The target is ras-related C3 botulinum toxin substrate 1-like isoform X1, from Hydractinia symbiolongicarpus.

Target sequence: MTMKGQITCVVVGDRYVGRTCLLIVYYKNTFPTGYIPSSIGIVAQDVELTETGCVIPIVVTEALSDNGSDEHDRLRQLDYEKRDVVLVCFSLSDRTSYEHVRTKWHLELKRYRPTAAIILVGTKLDTRDDKEYIEQNKLVAVEEGIQLAKEIGAAKYLECSALTQQGVKEAFDEVARAGILARRSKRCIVL

Starting minibinder sequence: QSLLAIFFGDPSRKFYKQAKSDPKNKKLLQEYKDKGDDEMYRLALRYFAREKFIEYLDKKRNQ

A model of the two together, with the target as the first chain:
Amino acid sequence: MTMKGQITCVVVGDRYVGRTCLLIVYYKNTFPTGYIPSSIGIVAQDVELTETGCVIPIVVTEALSDNGSDEHDRLRQLDYEKRDVVLVCFSLSDRTSYEHVRTKWHLELKRYRPTAAIILVGTKLDTRDDKEYIEQNKLVAVEEGIQLAKEIGAAKYLECSALTQQGVKEAFDEVARAGILARRSKRCIVL
Amino acid sequence: QSLLAIFFGDPSRKFYKQAKSDPKNKKLLQEYKDKGDDEMYRLALRYFAREKFIEYLDKKRNQ
């Protein structure tokens, strides 16, 4: 159970909260301007934690979205079985996706991978300054995200925007930190 | 530098072959085949091929 090798992470959340764009921005350091593929992606990165100088290899995958199908749910359960960290996403501009963290994603994780470390991420942070979204009064406040993280036992709550790239690197730095802690590994890789 | 690998679409045929031949995967793949559920067969096989690639990465990164 001590850490050997790379930290594994799966990204979950409602369809259209921006999980795929988040992975692309993390991989390419630029927001995609064309076709965004719908297939499962893999991102492998070496994370350097500045506080320790440790270099942590991570691999991140995207779980199947919830389409109401028991078959998709079954494949998602297989993802959970093999991961150190689950990155749970909701959109700051989509209150339903926020509520589904509590009513869907948290319950799935408790049932199928209760030992995984959880990082909670509110996506589309750029919408918080968008007058259209403010006027619709749909935005999830930072305090609501913090409270939800506490409710689900997440190790960290972060907010990010794939569009502006704010918070994207930090989210995956926290994946690395949480993965190491969850494995209780004493090994540190320094380059 | 960092090793960066993204599958947008299908994993390489090598990993599909490894996934298909792995006895640990046979039960689920056979279940979907017996049901005639071609979509889920392909999705499950792609998931397993992805896992073979992840295993490959782990070995390369720990050398």

All structures and binding effects described here are computed, and none has been checked by experiment.

## Round 1: R50K

Problem: If R50K goes into the binder's third helix, is the modeled complex more or less stable?

Solution: About equally stable. Arginine lies against target I40, I42 and T61, hydrogen-bonds to the E62 backbone and forms a salt bridge with D79, but also sits near the positive R83. Lysine touches only target G41 and I42. Relief from repulsion may offset the lost bonds. The starting design remains the running best.

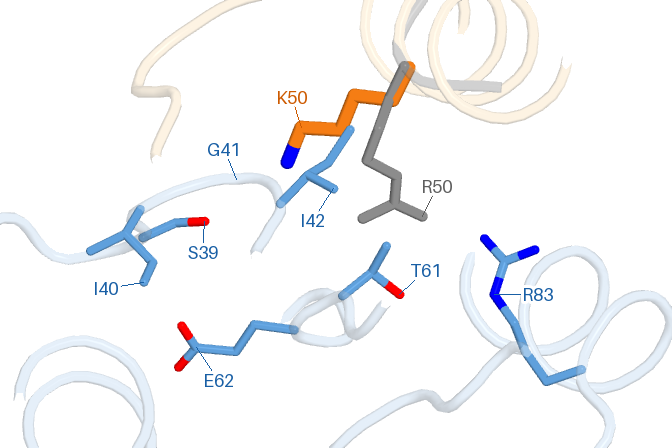
R50K near target I40, I42, E62 and R83, with the old side chain gray, the new one orange and target residues blue. Each close-up shows one of several predicted models, with close polar atoms joined by dashes; the text follows the consensus of the predictions, so the two can differ.

## Round 2: F7Y and R50K

Problem: Do F7Y, in the binder's strand, and R50K together bring about stronger predicted binding than the running best?

Solution: Yes, stronger binding is predicted. F7 only grazes target I42, whereas Y7 rests against it and makes a backbone hydrogen bond with target A44. Binder G9 also pairs with the target I42 backbone, and K50 again lies against target G41 and I42.

Better pairing between binder and target strands is a plausible cause. Since R50K alone changes little, F7Y probably matters, though it may need the lysine. Both mutations are carried forward.

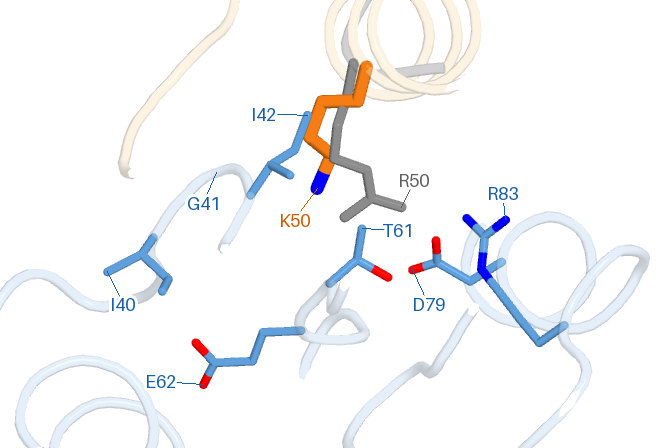
R50K beside target G41, I42, D79 and R83.

## Round 3: L28M and Y32F

Problem: Suppose L28M and Y32F are introduced into the binder's second helix. What happens to predicted binding?

Solution: Probably little change at all. Leucine and methionine alike only brush target R74, L75 and L78. F32 still leans on target E71 but lacks tyrosine's hydrogen bond to it, suggesting that this bond contributes little. Neither mutation is kept.

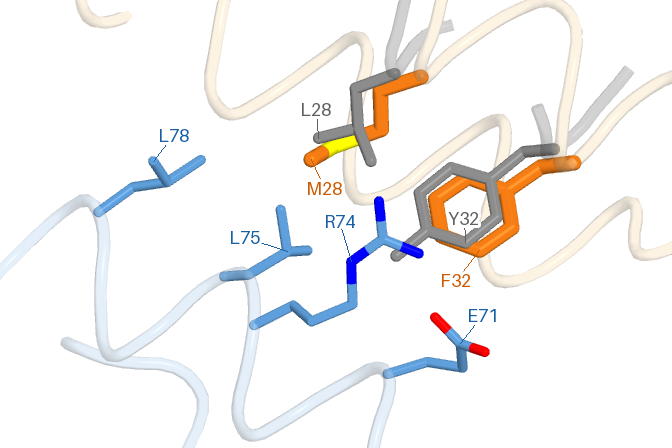
L28M and Y32F near target E71, R74, L75 and L78.

## Round 4: Y47I

Problem: Good or bad for predicted binding: Y47I, in the binder's third helix?

Solution: Good. Isoleucine keeps tyrosine's contacts with target L75, L78 and D79, giving up a hydrogen bond to the L78 backbone. Elsewhere, binder E51 no longer sits near the like-charged target D79, while binder E31 loses its salt bridge with target R74. A compact hydrophobic side chain may fit these leucines better, and reduced repulsion may help. Y47I joins the running best.

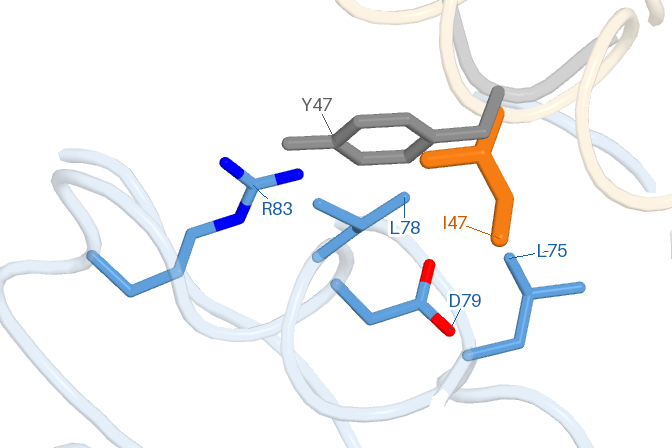
Y47I against target L75, L78 and D79.

## Round 5: E51Q

Problem: What would you expect if E51Q were applied to the binder's third helix?

Solution: Expect weaker binding, likely. Glutamate forms a salt bridge with target R83, while neutral glutamine instead hydrogen-bonds to the target L78 backbone. Binder K50 gains a salt bridge with target D79, but binder Y7 loses its hold on target I42 and A44. The negative charge may help keep the binder in position, and E51 stays.

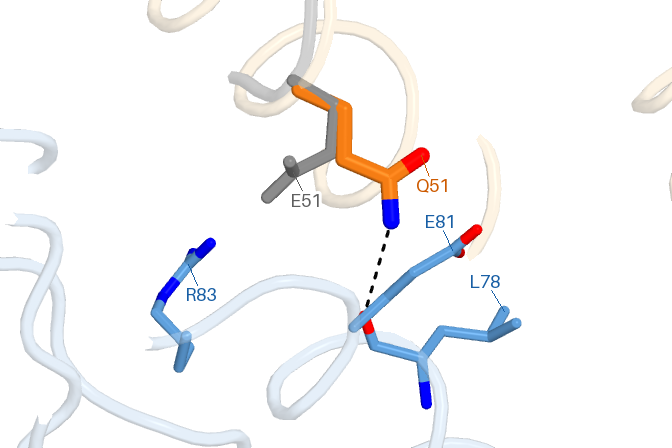
E51Q near target L78, E81 and R83.

## Round 6: D10I

Problem: If D10I goes into the loop after the binder's strand, is the modeled complex more or less stable?

Solution: Less stable. Aspartate has only a glancing contact with target G41, and isoleucine has no lasting contact. However, binder Y7 and G9 lose their backbone bonds to target A44 and I42. Aspartate often favors turns, so it may shape the loop that positions the strand. D10 is retained.

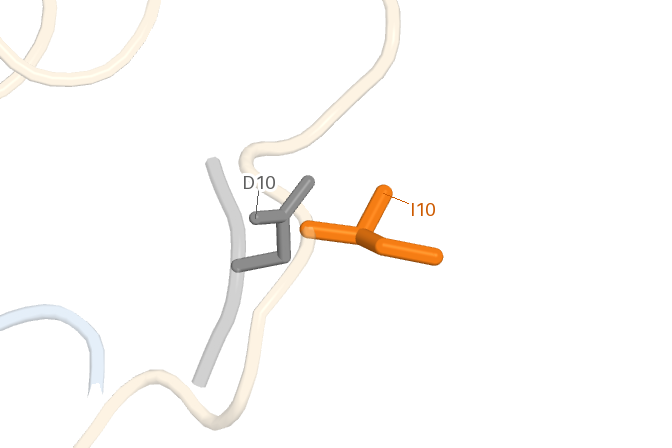
D10I, with the old binder overlaid on the new pose and no target residue near enough to show.

## Round 7: F8T

Problem: Does F8T, in the binder's strand, bring about stronger predicted binding than the running best?

Solution: No, predicted binding weakens. The phenylalanine ring nestles among target I24, Y27, K28, I40 and V43, whereas threonine merely skims I42. Although threonine suits strands, it appears too small and polar to cover this largely hydrophobic patch. F8 stays.

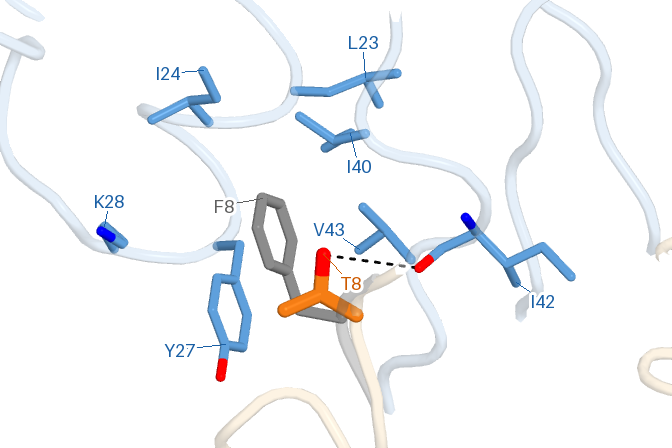
F8T facing target I24, Y27, K28, I40 and V43.

## Round 8: L4R

Problem: Suppose L4R is introduced near the start of the binder's strand. What happens to predicted binding?

Solution: Probably little change at all. Leucine touches target D46 and pairs with its backbone. Arginine could in principle form a salt bridge there, but settles into no stable contact. This end of the pairing seems dispensable, and the running best is unchanged.

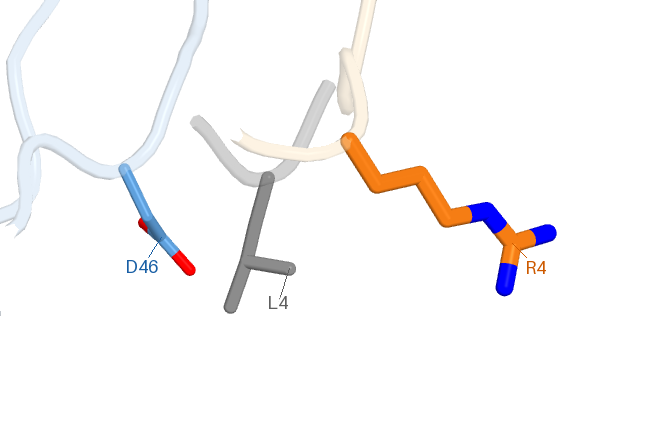
L4R beside target D46.

## Round 9: L3I

Problem: Good or bad for predicted binding: L3I, at the tip of the binder's strand?

Solution: Neither good nor bad. Leucine hardly reaches target D46, and isoleucine makes no consistent contact. An equally sized hydrophobic residue presumably disturbs little here. The mutation is not kept.

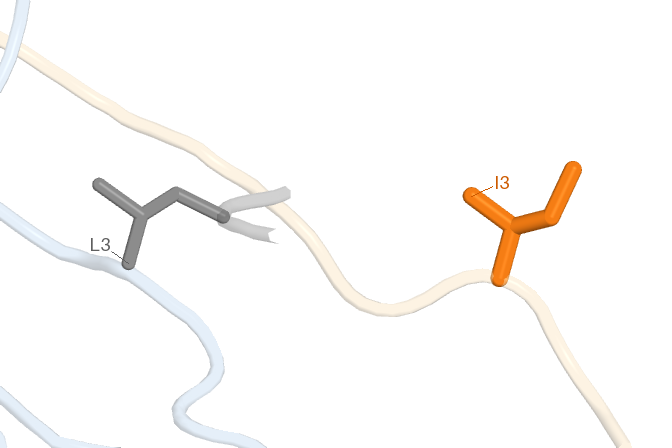
L3I, with the old binder superimposed on the new pose and no target residue in range.

## Round 10: E39L and D58S

Problem: What would you expect if E39L and D58S were applied to the binder's third helix?

Solution: Expect weaker binding, likely. E39 only brushes target H72, and leucine finds no lasting partner. S58 still touches target Q6 but lacks aspartate's hydrogen bond to its backbone. Losing that bond may be costly, though the two mutations cannot be judged separately. Both are dropped.

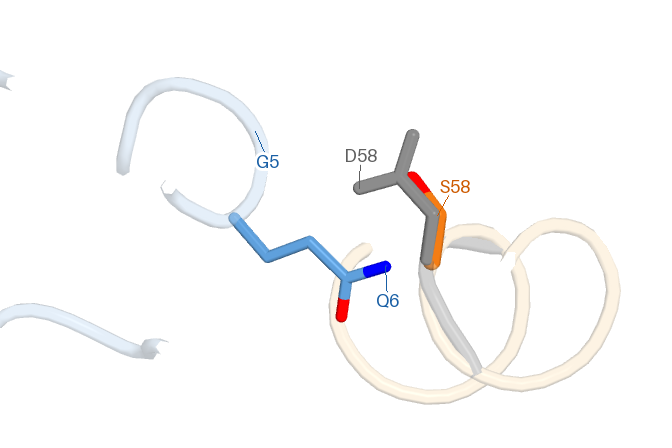
D58S next to target G5 and Q6.

## Round 11: Y7I

Problem: If Y7I goes into the binder's strand, is the modeled complex more or less stable?

Solution: Less stable. Tyrosine contacts target I42 and bonds to the A44 backbone, while isoleucine instead meets target Y27 and I40. Neighboring binder F8 loses touch with target K28 and V43. The strand appears to shift, trading away better contacts than it gains. Y7 remains.

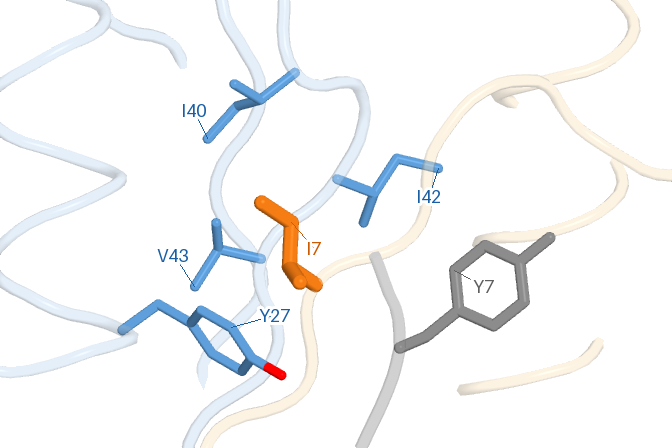
Y7I near target Y27, I40, I42 and V43, with the old binder overlaid on the new pose.

## Round 12: L3F

Problem: Does L3F, at the tip of the binder's strand, bring about stronger predicted binding than the running best?

Solution: No, predicted binding weakens. Where leucine just grazes target D46, phenylalanine lies against target A44 and pairs with the Q45 backbone. Meanwhile, binder Y7 loses its bond to target A44, and binder I6 and F8 lose contact with target Q45 and I24, respectively. The larger residue may pull the strand out of alignment, and it is not kept.

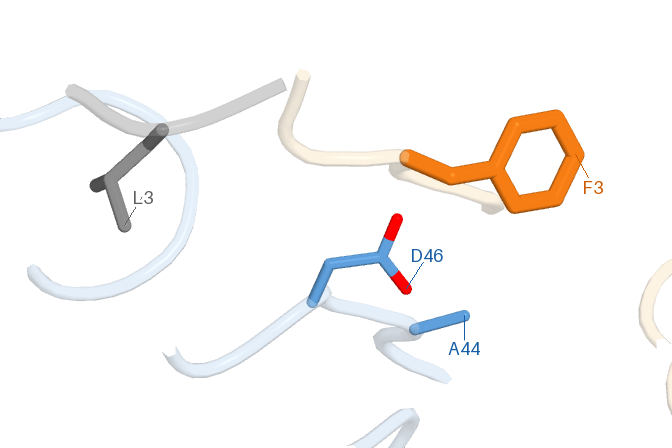
L3F near target A44 and D46, with the old binder superimposed on the new pose.

## Round 13: R46N and L57I

Problem: Suppose R46N and L57I are introduced into the binder's third helix. What happens to predicted binding?

Solution: It probably weakens. Arginine hydrogen-bonds to target S39, a contact the shorter asparagine does not keep. I57 sits against target A44 more firmly than leucine does, but binder Y7 loses contact with target I42. The missing hydrogen bond or isoleucine's poorer fit to a helix could be responsible. Neither mutation is carried forward.

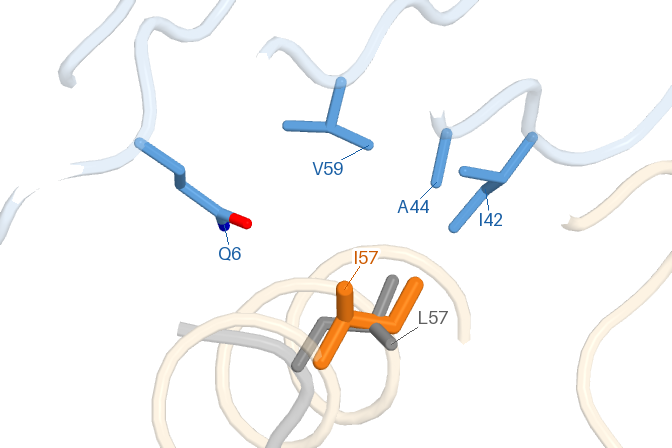
L57I among target Q6, I42, A44 and V59.

## Round 14: L4R and I6L

Problem: Good or bad for predicted binding: L4R with I6L, both in the binder's strand?

Solution: Neither good nor bad. R4 again lacks leucine's backbone bond to target D46, only skimming Q45 and D46. L6 gives up isoleucine's contacts with those same residues but still touches target A44 and pairs with its backbone. That central pairing may be what counts. The running best stands.

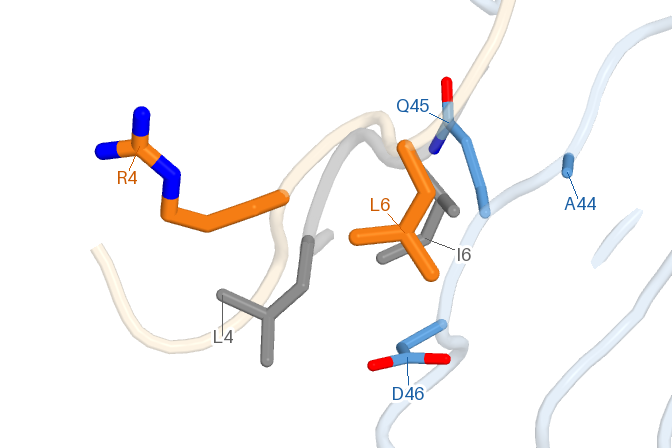
L4R and I6L along target A44, Q45 and D46.

## Round 15: Y7F and R46D

Problem: What would you expect if Y7F, in the binder's strand, and R46D, in its third helix, were applied together?

Solution: Expect weaker binding, likely. F7 lacks tyrosine's backbone bond to target A44 and only lightly touches target Y27, I40 and I42. Aspartate at binder position 46 loses arginine's bond to target S39. The result fits a preference for Y7, for R46 or for both, and both stay.

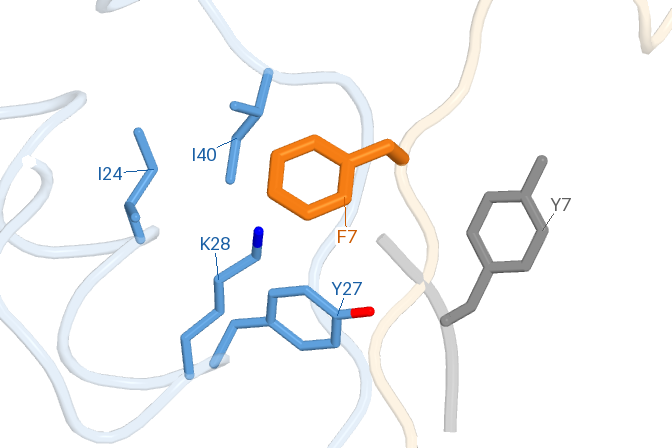
Y7F near target I24, Y27, K28 and I40, with the old binder overlaid on the new pose.

## Round 16: N62Q

Problem: If N62Q goes into the end of the binder's third helix, is the modeled complex more or less stable?

Solution: About equally stable. Asparagine hydrogen-bonds to the backbone of target G5, while the longer glutamine simply rests against that residue. A bond at this edge of the interface probably adds little. N62 is retained.

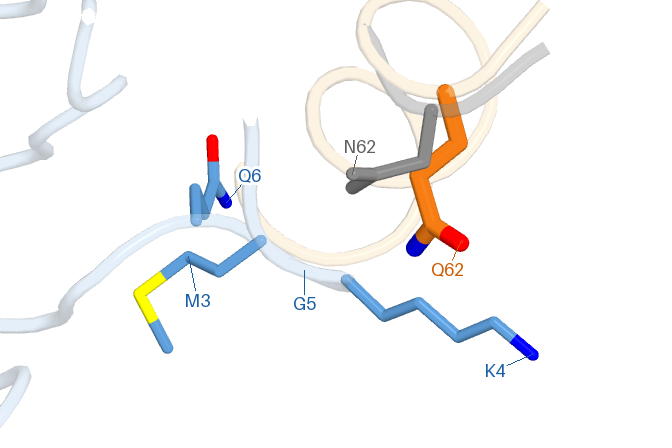
N62Q near target M3, K4, G5 and Q6.

## Round 17: D37E and A44I

Problem: Do D37E, in a binder loop, and A44I, in its third helix, bring about stronger predicted binding than the running best?

Solution: No, predicted binding weakens. Either acid at binder position 37 sits near the like-charged target E71. Isoleucine at binder position 44 touches target L75 as alanine does, but binder I47 loses its contact with that leucine. Crowding is a possible cause, though D37E may also contribute. Both mutations are dropped.

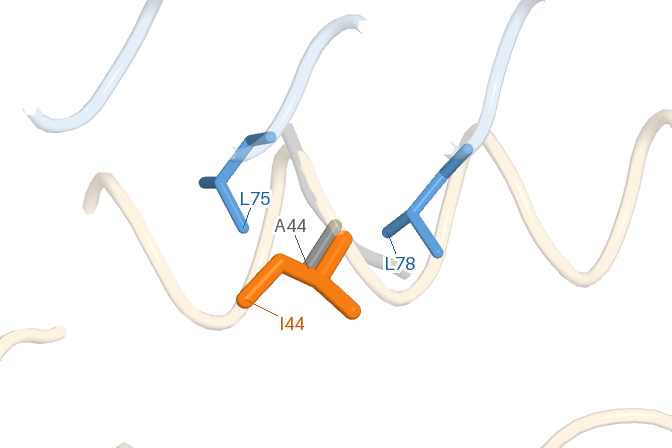
A44I beside target L75 and L78.

## Round 18: L3M

Problem: Suppose L3M is introduced at the tip of the binder's strand. What happens to predicted binding?

Solution: It probably weakens. Methionine brushes target A44 as well as the D46 that leucine grazes, which explains little. Further along, binder I6 loses contact with target Q45, and binder Y7 with target I42 and A44. Like phenylalanine, and unlike compact isoleucine, the longer side chain may unsettle the strand pairing. L3 stays.

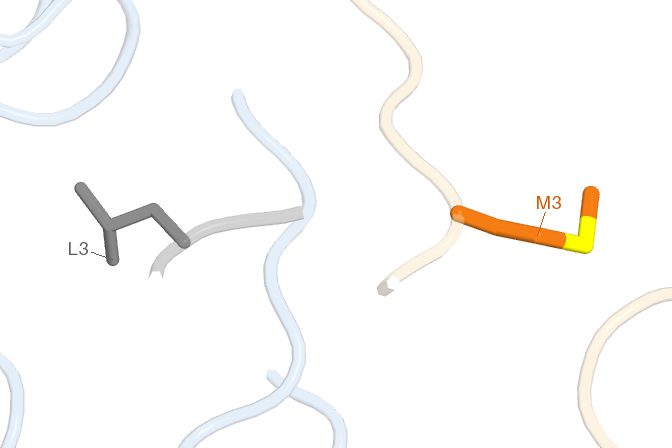
L3M, with the old binder superimposed on the new pose and no target residue close enough to show.

## What the target wants

The best design overall comes from round 4 and carries F7Y, Y47I and R50K. It is predicted to bind far better than the starting design, with a confidently modeled interface.

Final sequence: QSLLAIYFGDPSRKFYKQAKSDPKNKKLLQEYKDKGDDEMYRLALRIFAKEKFIEYLDKKRNQ

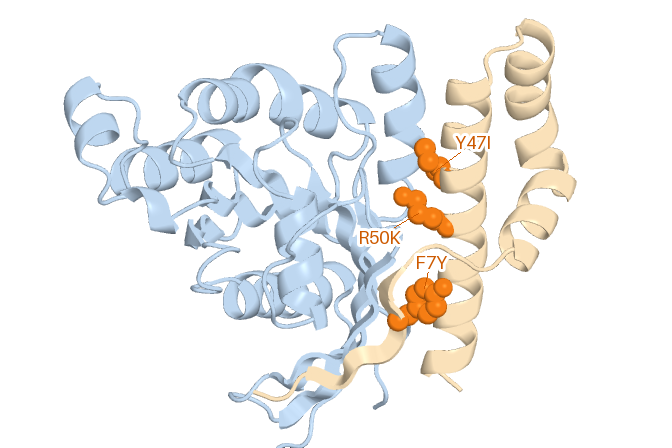
The final complex, with the target pale blue, the binder pale orange and side chains that differ from the start as orange spheres.

The predictions favor a binder strand paired with the target's strand around I42 and A44, through the backbones of binder I6, Y7 and G9. They favor tyrosine at binder position 7 and a large hydrophobic ring at 8, covering target I24, Y27, I40 and V43. Binder D10 seems to support this arrangement with almost no contact of its own.

Along the binder's third helix, they favor compact, hydrophobic I47 against target L75 and L78, and negatively charged E51 opposite target R83. Arginine and lysine perform similarly at binder position 50 in the starting design. Evidence for keeping binder R46, small A44 and D58 is less direct, since each changes only alongside another mutation. Binder M40 against target H72 and L75, and binder R61 bridging to target D46, persist from start to finish but are never varied.

Binder positions 4, 6, 28, 32 and 62 tolerate the replacements tried, without predicted gain. The predictions argue against shrinking binder F8, neutralizing E51, placing isoleucine at 7 or 10, or putting phenylalanine or methionine at 3. A new contact appears to be worth little if it disrupts the central strand pairing.